Student: A tryptophan in one of the target's loops lies against two helices of a 74-residue minibinder. The target is the GmrSD restriction endonucleases C-terminal domain-containing protein from Alistipes putredinis.

Target sequence: MEKLHSPSVTSIYNDLQIEHIYLNTPKNGSIPLEFLSEEEYYSYVYRLGNVTLIESMINQAVNNYNDLSTDQWFYDKQSEYGKSSVCLTKLLDSKFYIGVNTALNRFKNDFQYNFTGWNKSSVEARQKILLELVFDTWRINDLRLDRVK

Starting binder: MEDFRETFRRLLRAAKAVADRYRSGEISDEELREEAREILREMVDLLESAGPDGEEVNRHVLKYIDEYLAKLQR

The two are predicted to dock like this:
Amino acid sequence: MEKLHSPSVTSIYNDLQIEHIYLNTPKNGSIPLEFLSEEEYYSYVYRLGNVTLIESMINQAVNNYNDLSTDQWFYDKQSEYGKSSVCLTKLLDSKFYIGVNTALNRFKNDFQYNFTGWNKSSVEARQKILLELVFDTWRINDLRLDRVK
Amino acid sequence: MEDFRETFRRLLRAAKAVADRYRSGEISDEELREEAREILREMVDLLESAGPDGEEVNRHVLKYIDEYLAKLQR
């Protein structure tokens, strides 16, 4: 905890693929009604808060749920996300528990990482959480660098 | 954007360097706060500027965060 987080070379270990939760090619061009235009929709698609990493087998499965005109698309994707070994992806599945008193459960509570649906505010909230997590890795004597008084 | 991935790596190295300099006594609390805030601002700017061309920086950021979370597990 006294040291800054040092990343390993994670690209060597995984065949992880980029997953856009709001996808970049929605089936039949269907864009959720909350978006005023295609321009607004695509401005959210590429935000960090809308992007995660998934295994190739999960990517194949979630492609079955790319019709955003249904009211079940995110719920169905969550079931596949829950199978991932990527923590940030697994925890998108709000329907499953990972156990009491685990580090991941504490993370969910401390950072409010819990998404029961997916909309513009979900993208914005997740982006803020991910940025906070980057800052959480920058520590000296267990104090975040951005909180030194 | 030229190289979002290299910018992300540079900011990580800068944060480490600031922490090391503070730990060694080379900079004051006030200098630490100023330098840390600048690095934080640059990171925010990087992550908010990502579009289709920034997909590889998104990948690296997500891997970095996920490794951190994985290390927090028992």
């Amino acid at each position: 905890m006294e040291k800054l987080h040092s990343p390993s070379v994670t690209s060597i270990y995984n065949d992880l693929q980029i997953e856009h939760i709001y996808l970049n090619t929605p089936k039949n061009g269907s864009i959720p009604l909350e978006f005023l235009s295609e321009e607004e929709y695509y401005s959210y698609v590429y935000r960090l808060g809308n992007v995660t990493l998934i295994e190739s087998m999960i990517n194949q499965a979630v492609n079955n749920y790319n019709d955003l005109s249904t009211d079940q698309w995110f719920y169905d994707k969550q079931s596949e996300y829950g199978k991932s070994s990527v923590c940030l992806t697994k925890l998108l599945d709000s329907k499953f528990y990972i156990g009491v008193n685990t580090a991941l459960n504490r993370f969910k509570n401390d950072f409010q990482y819990n998404f029961t649906g997916w909309n513009k505010s979900s993208v914005e909230a997740r982006q803020k959480i991910l940025l906070e997590l980057v800052f959480d890795t920058w520590r000296i004597n267990d104090l975040r660098l951005d909180r030194v008084k | 954007m030229e190289d979002f991935r290299e910018t992300f790596r540079r900011l990580l190295r800068a944060a480490k360097a600031v922490a090391d300099r503070y730990r060694s006594g080379e900079i004051s609390d006030e200098e630490l706060r100023e330098e840390a805030r600048e690095i934080l601002r640059e990171m925010v700017d990087l992550l908010e500027s990502a579009g289709p061309d920034g997909e590889e920086v998104n990948r690296h950021v997500l891997k970095y965060i996920d490794e951190y979370l994985a290390k927090l597990q028992r």

Tutor: Every verdict on binding here is a prediction, with structures and outcomes alike computed, not measured. Each trial is compared with the parent sequence, the best design up to that point.

Student: The first trial gives the binder tyrosine in place of Arg9, which has no steady target contact, and valine in place of Leu40, which rests on target Phe135, Trp138 and Asp146. Is this a gain-of-affinity pair?

Tutor: No, predicted affinity is about unchanged, so the parent sequence stays. Tyr9, in helix 1, reaches target Pro7, while the shorter Val40, in helix 2, loses target Trp138. The two effects may cancel.

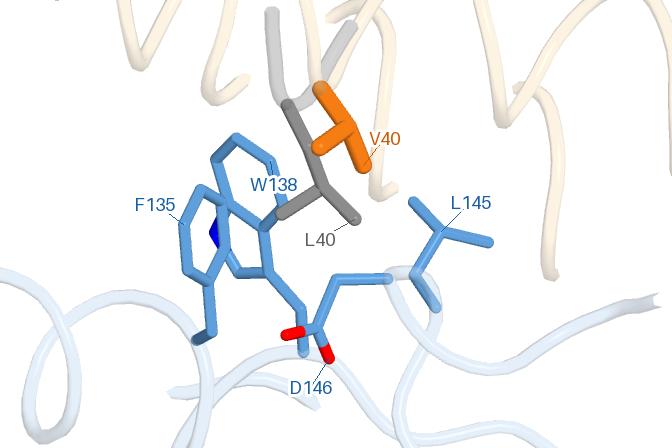
Valine (orange) in place of Leu40 (gray), with target Phe135, Trp138, Leu145 and Asp146 in blue. Only one of the repeated predictions is pictured each time, with dashes for its possible hydrogen bonds; some don't hold up in repeat predictions, and the text doesn't count them.

Student: Next come valine in place of Ala50 and alanine in place of Gly51, loop residues that only graze target Tyr46. True or false: variant and parent sequence should bind about equally?

Tutor: False; the variant is predicted to bind far worse. Both positions still graze Tyr46, but binder Lys16, Tyr22 and Leu40 lose target Leu4, Ile140 and Trp138, respectively. The loop may need small residues, or glycine's backbone freedom, to position the helices.

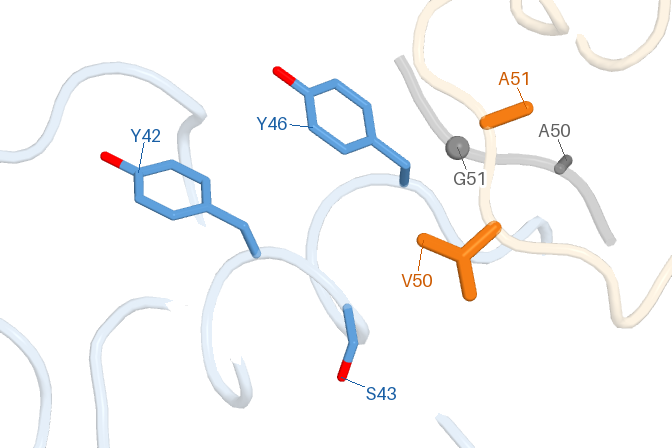
Valine in place of Ala50 and alanine in place of Gly51 near target Tyr46, with the old binder laid onto the new pose.

Student: Binder Ala19 touches target Ile140, while binder Arg59 lies against target Ile18 and hydrogen-bonds to the target backbone at Leu16. Would leucine in place of Ala19 and glutamate in place of Arg59 change binding?

Tutor: Yes, modelled binding is weaker. Leu19 adds target Trp138 and Leu145, but Glu59 only brushes the target. Glutamate cannot replace arginine as a hydrogen-bond donor, which may outweigh the added packing.

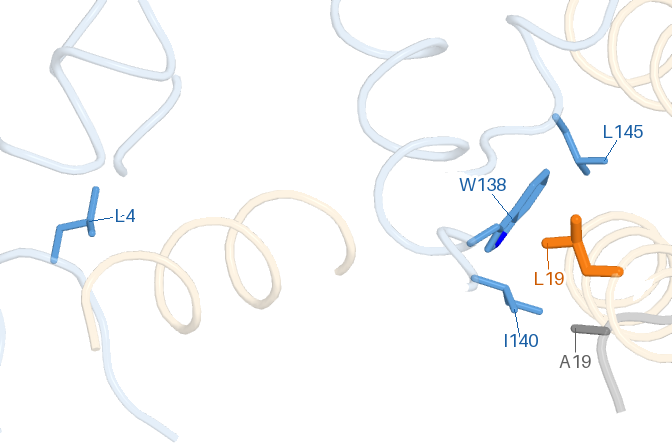
Leucine in place of Ala19, with target Trp138, Ile140 and Leu145.

Student: In binder helix 3, Tyr64 hydrogen-bonds to target His5 and Thr137, and Tyr68 to target Asp136. Do leucine in place of Tyr64 and leucine in place of Tyr68 raise affinity?

Tutor: No, they reduce predicted affinity. Leu64 has no steady contact, and Leu68 keeps only target Thr137. This polar patch probably suits tyrosine's reach and hydroxyl group, though the trial cannot say which tyrosine matters more.

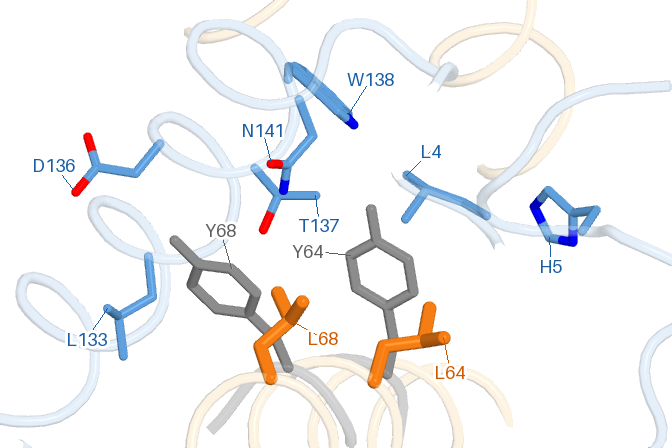
Leucines in place of Tyr64 and Tyr68, with target His5, Asp136 and Thr137.

Student: Now take threonine in place of Val44, which sits on target Phe135, and glutamine in place of Arg74, the binder's terminal residue, which has no steady contact. My claim is that predicted binding stays about equal.

Tutor: False; the variant is predicted to bind better and becomes the parent sequence. Thr44 only skims target Leu131 and Phe135, and Gln74 finds no steady partner. Elsewhere on helix 2, binder Arg33 moves its hydrogen bond from the backbone of target Lys149 to that of Val148. The helix may settle differently, but the contacts offer no clear explanation.

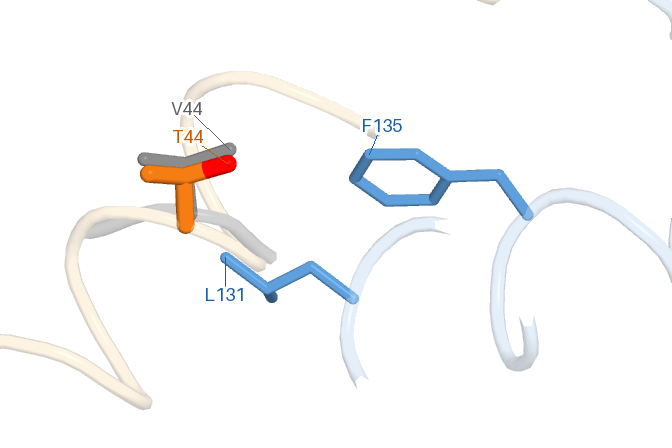
Threonine in place of Val44, with target Leu131 and Phe135.

Student: Binder Glu48 scarcely reaches target Gln127, and binder Gln73 leans on target Leu104. Would lysine in place of Glu48 and histidine in place of Gln73 make a difference?

Tutor: Yes, the variant is expected to bind more weakly. Both new residues keep the old partners, although binder Asp66 loses its packing against target Leu88. The charge reversal might be responsible, but neither substitution is isolated.

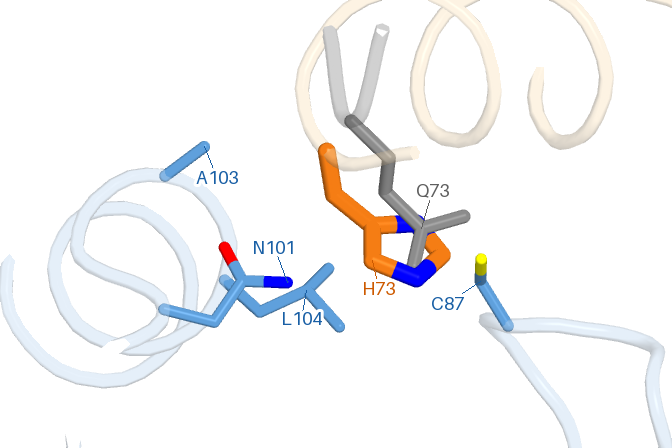
Histidine in place of Gln73, with target Ala103 and Leu104.

Student: What about glutamate in place of Tyr22, which covers target Ile140, with aspartate in place of Glu67, which touches target Tyr13? Is affinity gained?

Tutor: No, computed affinity falls. Glu22 makes only glancing contact, Asp67 loses target Tyr13, and the pose shifts, with binder Ala15 leaving target Trp138. A carboxylate is probably a poor replacement for a ring against isoleucine, and the shorter Asp67 may contribute too.

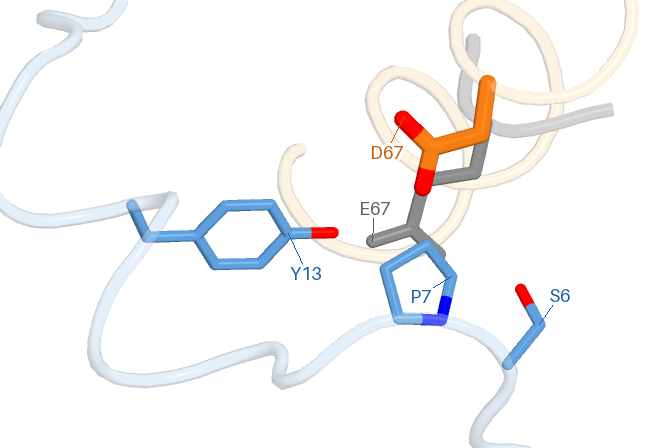
Aspartate in place of Glu67, with target Ser6, Pro7 and Tyr13.

Student: Binder Asp66, in helix 3, hydrogen-bonds to target Tyr13 and to the target backbone at Cys87 and Leu88. True or false: glutamate in place of Asp66 should bind about equally?

Tutor: False; it binds better in the prediction and is carried forward. Glu66 gives up Tyr13 but keeps both backbone hydrogen bonds and the packing against target Val86, Cys87 and Leu88. The charge is the same, so the extra methylene probably lets the carboxylate reach that backbone more comfortably.

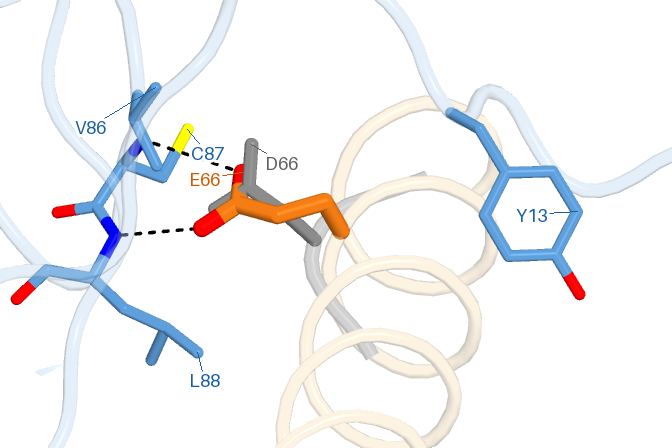
Glutamate in place of Asp66, with target Tyr13, Val86, Cys87 and Leu88.

Student: Binder Ala36 nestles against target Leu145 and Asp146, while binder Glu56 has no steady contact. Would glycine in place of Ala36 and leucine in place of Glu56 alter binding?

Tutor: Yes, predicted binding is far weaker. Gly36 hardly meets Leu145, and Leu56 finds no steady partner. Glycine removes a packing methyl group and may loosen helix 2, while the leucine may leave a hydrophobic group exposed.

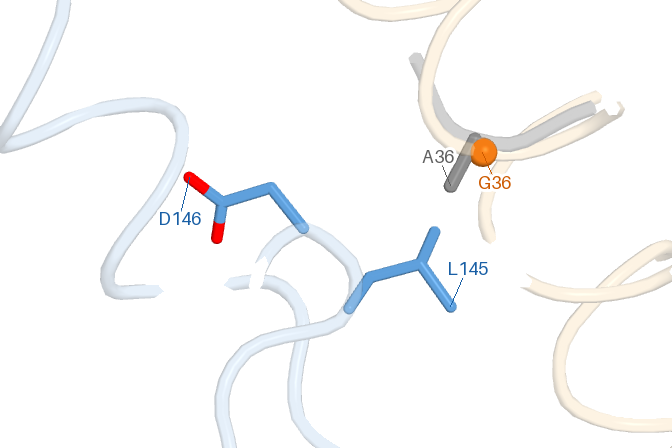
Glycine in place of Ala36, with target Leu145 and Asp146.

Student: Tyrosine in place of Arg9 and valine in place of Leu40 return on the current parent sequence. Arg9 still lacks a steady contact, and Leu40 still meets target Phe135, Trp138 and Asp146. Is the pair a gain here?

Tutor: Yes, predicted affinity improves, and both are kept. This time Val40 holds all three partners, while Tyr9 has no steady contact. Binder Arg23 gains a hydrogen bond to the backbone of target Arg139, and binder Leu32 reaches target Ile140. The intervening substitutions may let this pair seat the helices better against that target loop.

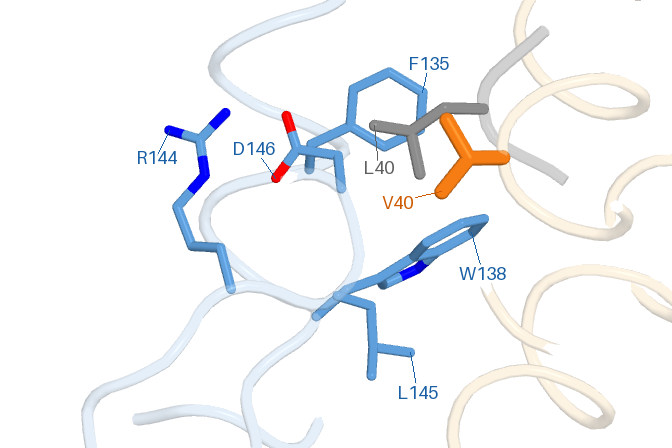
Valine in place of Leu40, with target Phe135, Trp138 and Asp146.

Student: Consider phenylalanine in place of Asn58, which touches target Leu48, and leucine in place of Gln73, now against target Ala103 and Leu104. I claim that modelled binding about matches the parent sequence.

Tutor: True, they are predicted to bind about equally, so neither is kept. Phe58 adds target Arg47 and Val51, and Leu73 retains the same neighbours. Wider contact alone does not seem to be enough.

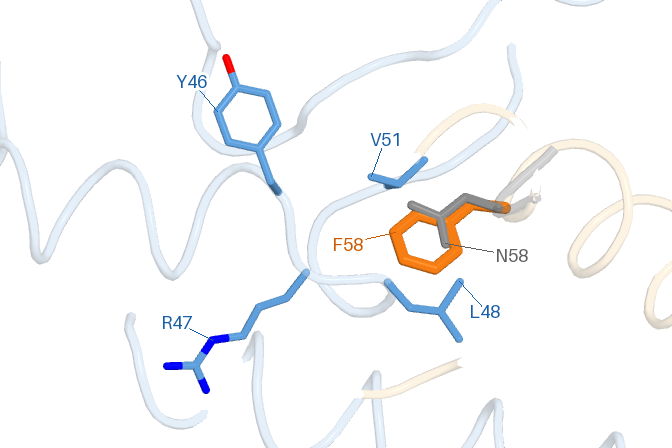
Phenylalanine in place of Asn58, with target Arg47, Leu48 and Val51.

Student: Binder Ala15 sits against target Trp138, and binder Lys63 brushes target Tyr13 and Leu53. Would arginine in place of Ala15 and asparagine in place of Lys63 bind any differently?

Tutor: Yes, more weakly, by the prediction. Arg15 still meets Trp138 and Asn63 grazes only Leu53, while binder Met43 loses target Val134 and binder Leu62 loses target Leu130. A long, charged side chain beside the tryptophan may disturb the hydrophobic packing, though Asn63 could share the blame.

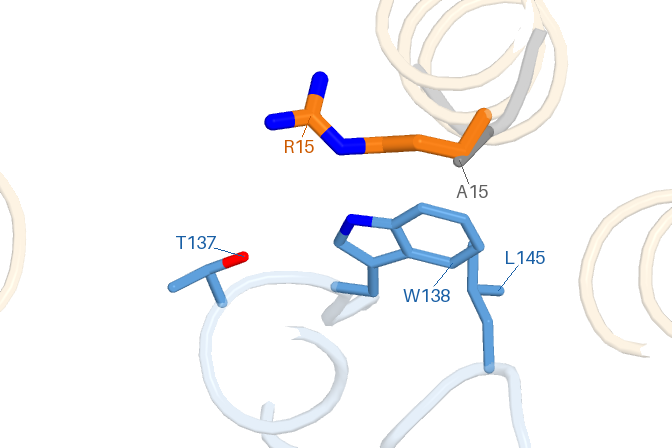
Arginine in place of Ala15, with target Thr137, Trp138 and Leu145.

Student: Is leucine in place of Gln73, beside target Ala103 and Leu104, a gain-of-affinity substitution by itself?

Tutor: No, computed affinity is essentially unchanged, and Gln73 stays. Leucine touches the same residues, so either side chain seems adequate. This also suggests that binder Phe58 is roughly neutral in the earlier pair.

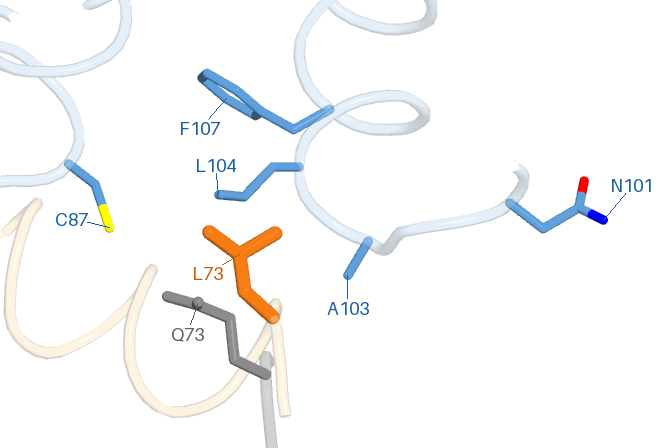
Leucine in place of Gln73, with target Ala103, Leu104 and Phe107.

Student: Binder Ala70, in helix 3, makes no steady contact. True or false: isoleucine in place of Ala70 should bind about as well as the parent sequence?

Tutor: True, predicted binding is about equal, and the alanine stays. Ile70 just skims target Tyr13, probably too lightly to help, and binder Glu66 loses its packing against target Leu88.

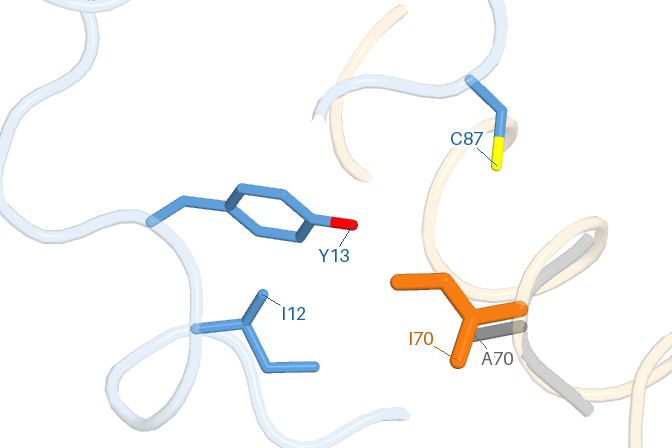
Isoleucine in place of Ala70, with target Ile12, Tyr13 and Cys87.

Student: Binder Ala36 rests on target Leu145, and binder Val61 on target Leu48. Would valine in place of Ala36 and methionine in place of Val61 change binding?

Tutor: Yes, modelled binding weakens. Val36 adds target Asp146 and Met61 adds target Val134, but binder Arg23, Leu32 and Val40 lose target Arg139, Ile140 and Asp146, respectively. The added bulk may ease the binder away from that loop.

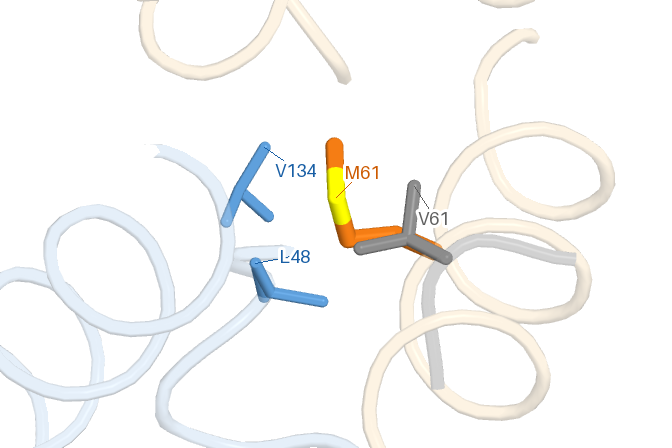
Methionine in place of Val61, with target Leu48 and Val134.

Student: Starting from the same contacts with target Leu145 and Leu48, do isoleucine in place of Ala36 and methionine in place of Val61 increase affinity?

Tutor: No, they lower predicted affinity. Ile36 adds target Asp146, Met61 touches only target Leu48, and the same loop contacts disappear. A branched residue may be too large at binder position 36, but both trials include Met61, which could equally be the cause.

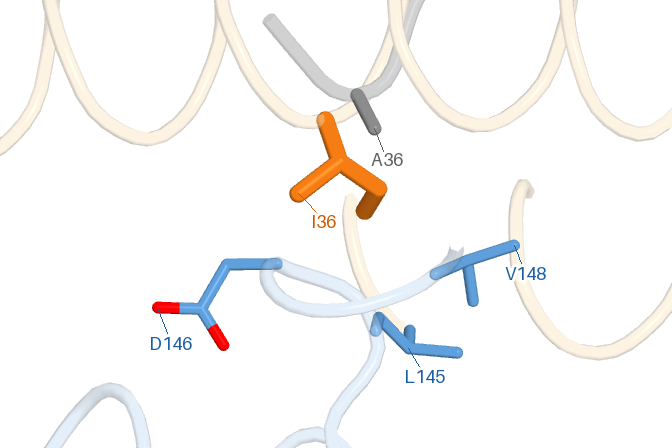
Isoleucine in place of Ala36, with target Leu145, Asp146 and Val148.

Student: Which design is best overall?

Tutor: The one carrying Tyr9, Val40, Thr44, Glu66 and Gln74. It is predicted to bind far better than the starting binder, with a confidently modelled interface.

Final binder: MEDFRETFYRLLRAAKAVADRYRSGEISDEELREEAREIVREMTDLLESAGPDGEEVNRHVLKYIEEYLAKLQQ

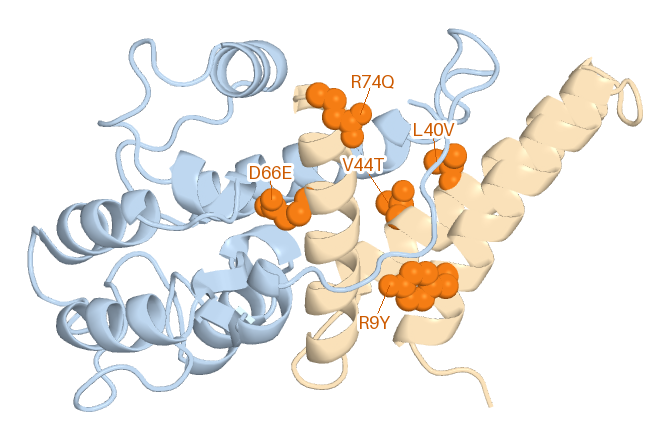
The final complex, with the target pale blue, the binder pale orange and the side chains that differ from the start as orange spheres.

Student: So what does this target want from a binder?

Tutor: The predictions favor hydrophobic packing in two areas. Binder Leu12, Ala15, Ile39, Val40 and Met43 gather around target Trp138, with binder Ala19, Tyr22 and Leu32 covering target Ile140 nearby. Along binder helix 3, Val61, Leu62, Ile65 and Leu69 meet a target surface that includes Leu48, Leu88, Phe107 and Leu130.

Around that packing, they favor polar side chains with enough reach. The clearest case is binder Glu66 against the target backbone at Cys87 and Leu88. Paired substitutions also support keeping binder Arg59 for the backbone of target Leu16, and binder Tyr64 and Tyr68 for target Thr137 and Asp136.

The warnings also come from pairs, so they are tentative. In the binder, the predictions favor keeping alanine at 15 and 36, valine at 61 and small loop residues at 50 and 51, and avoiding carboxylates at 22 and 59. They also favor judging substitutions in context, since a pair that is neutral in one parent sequence can help in another.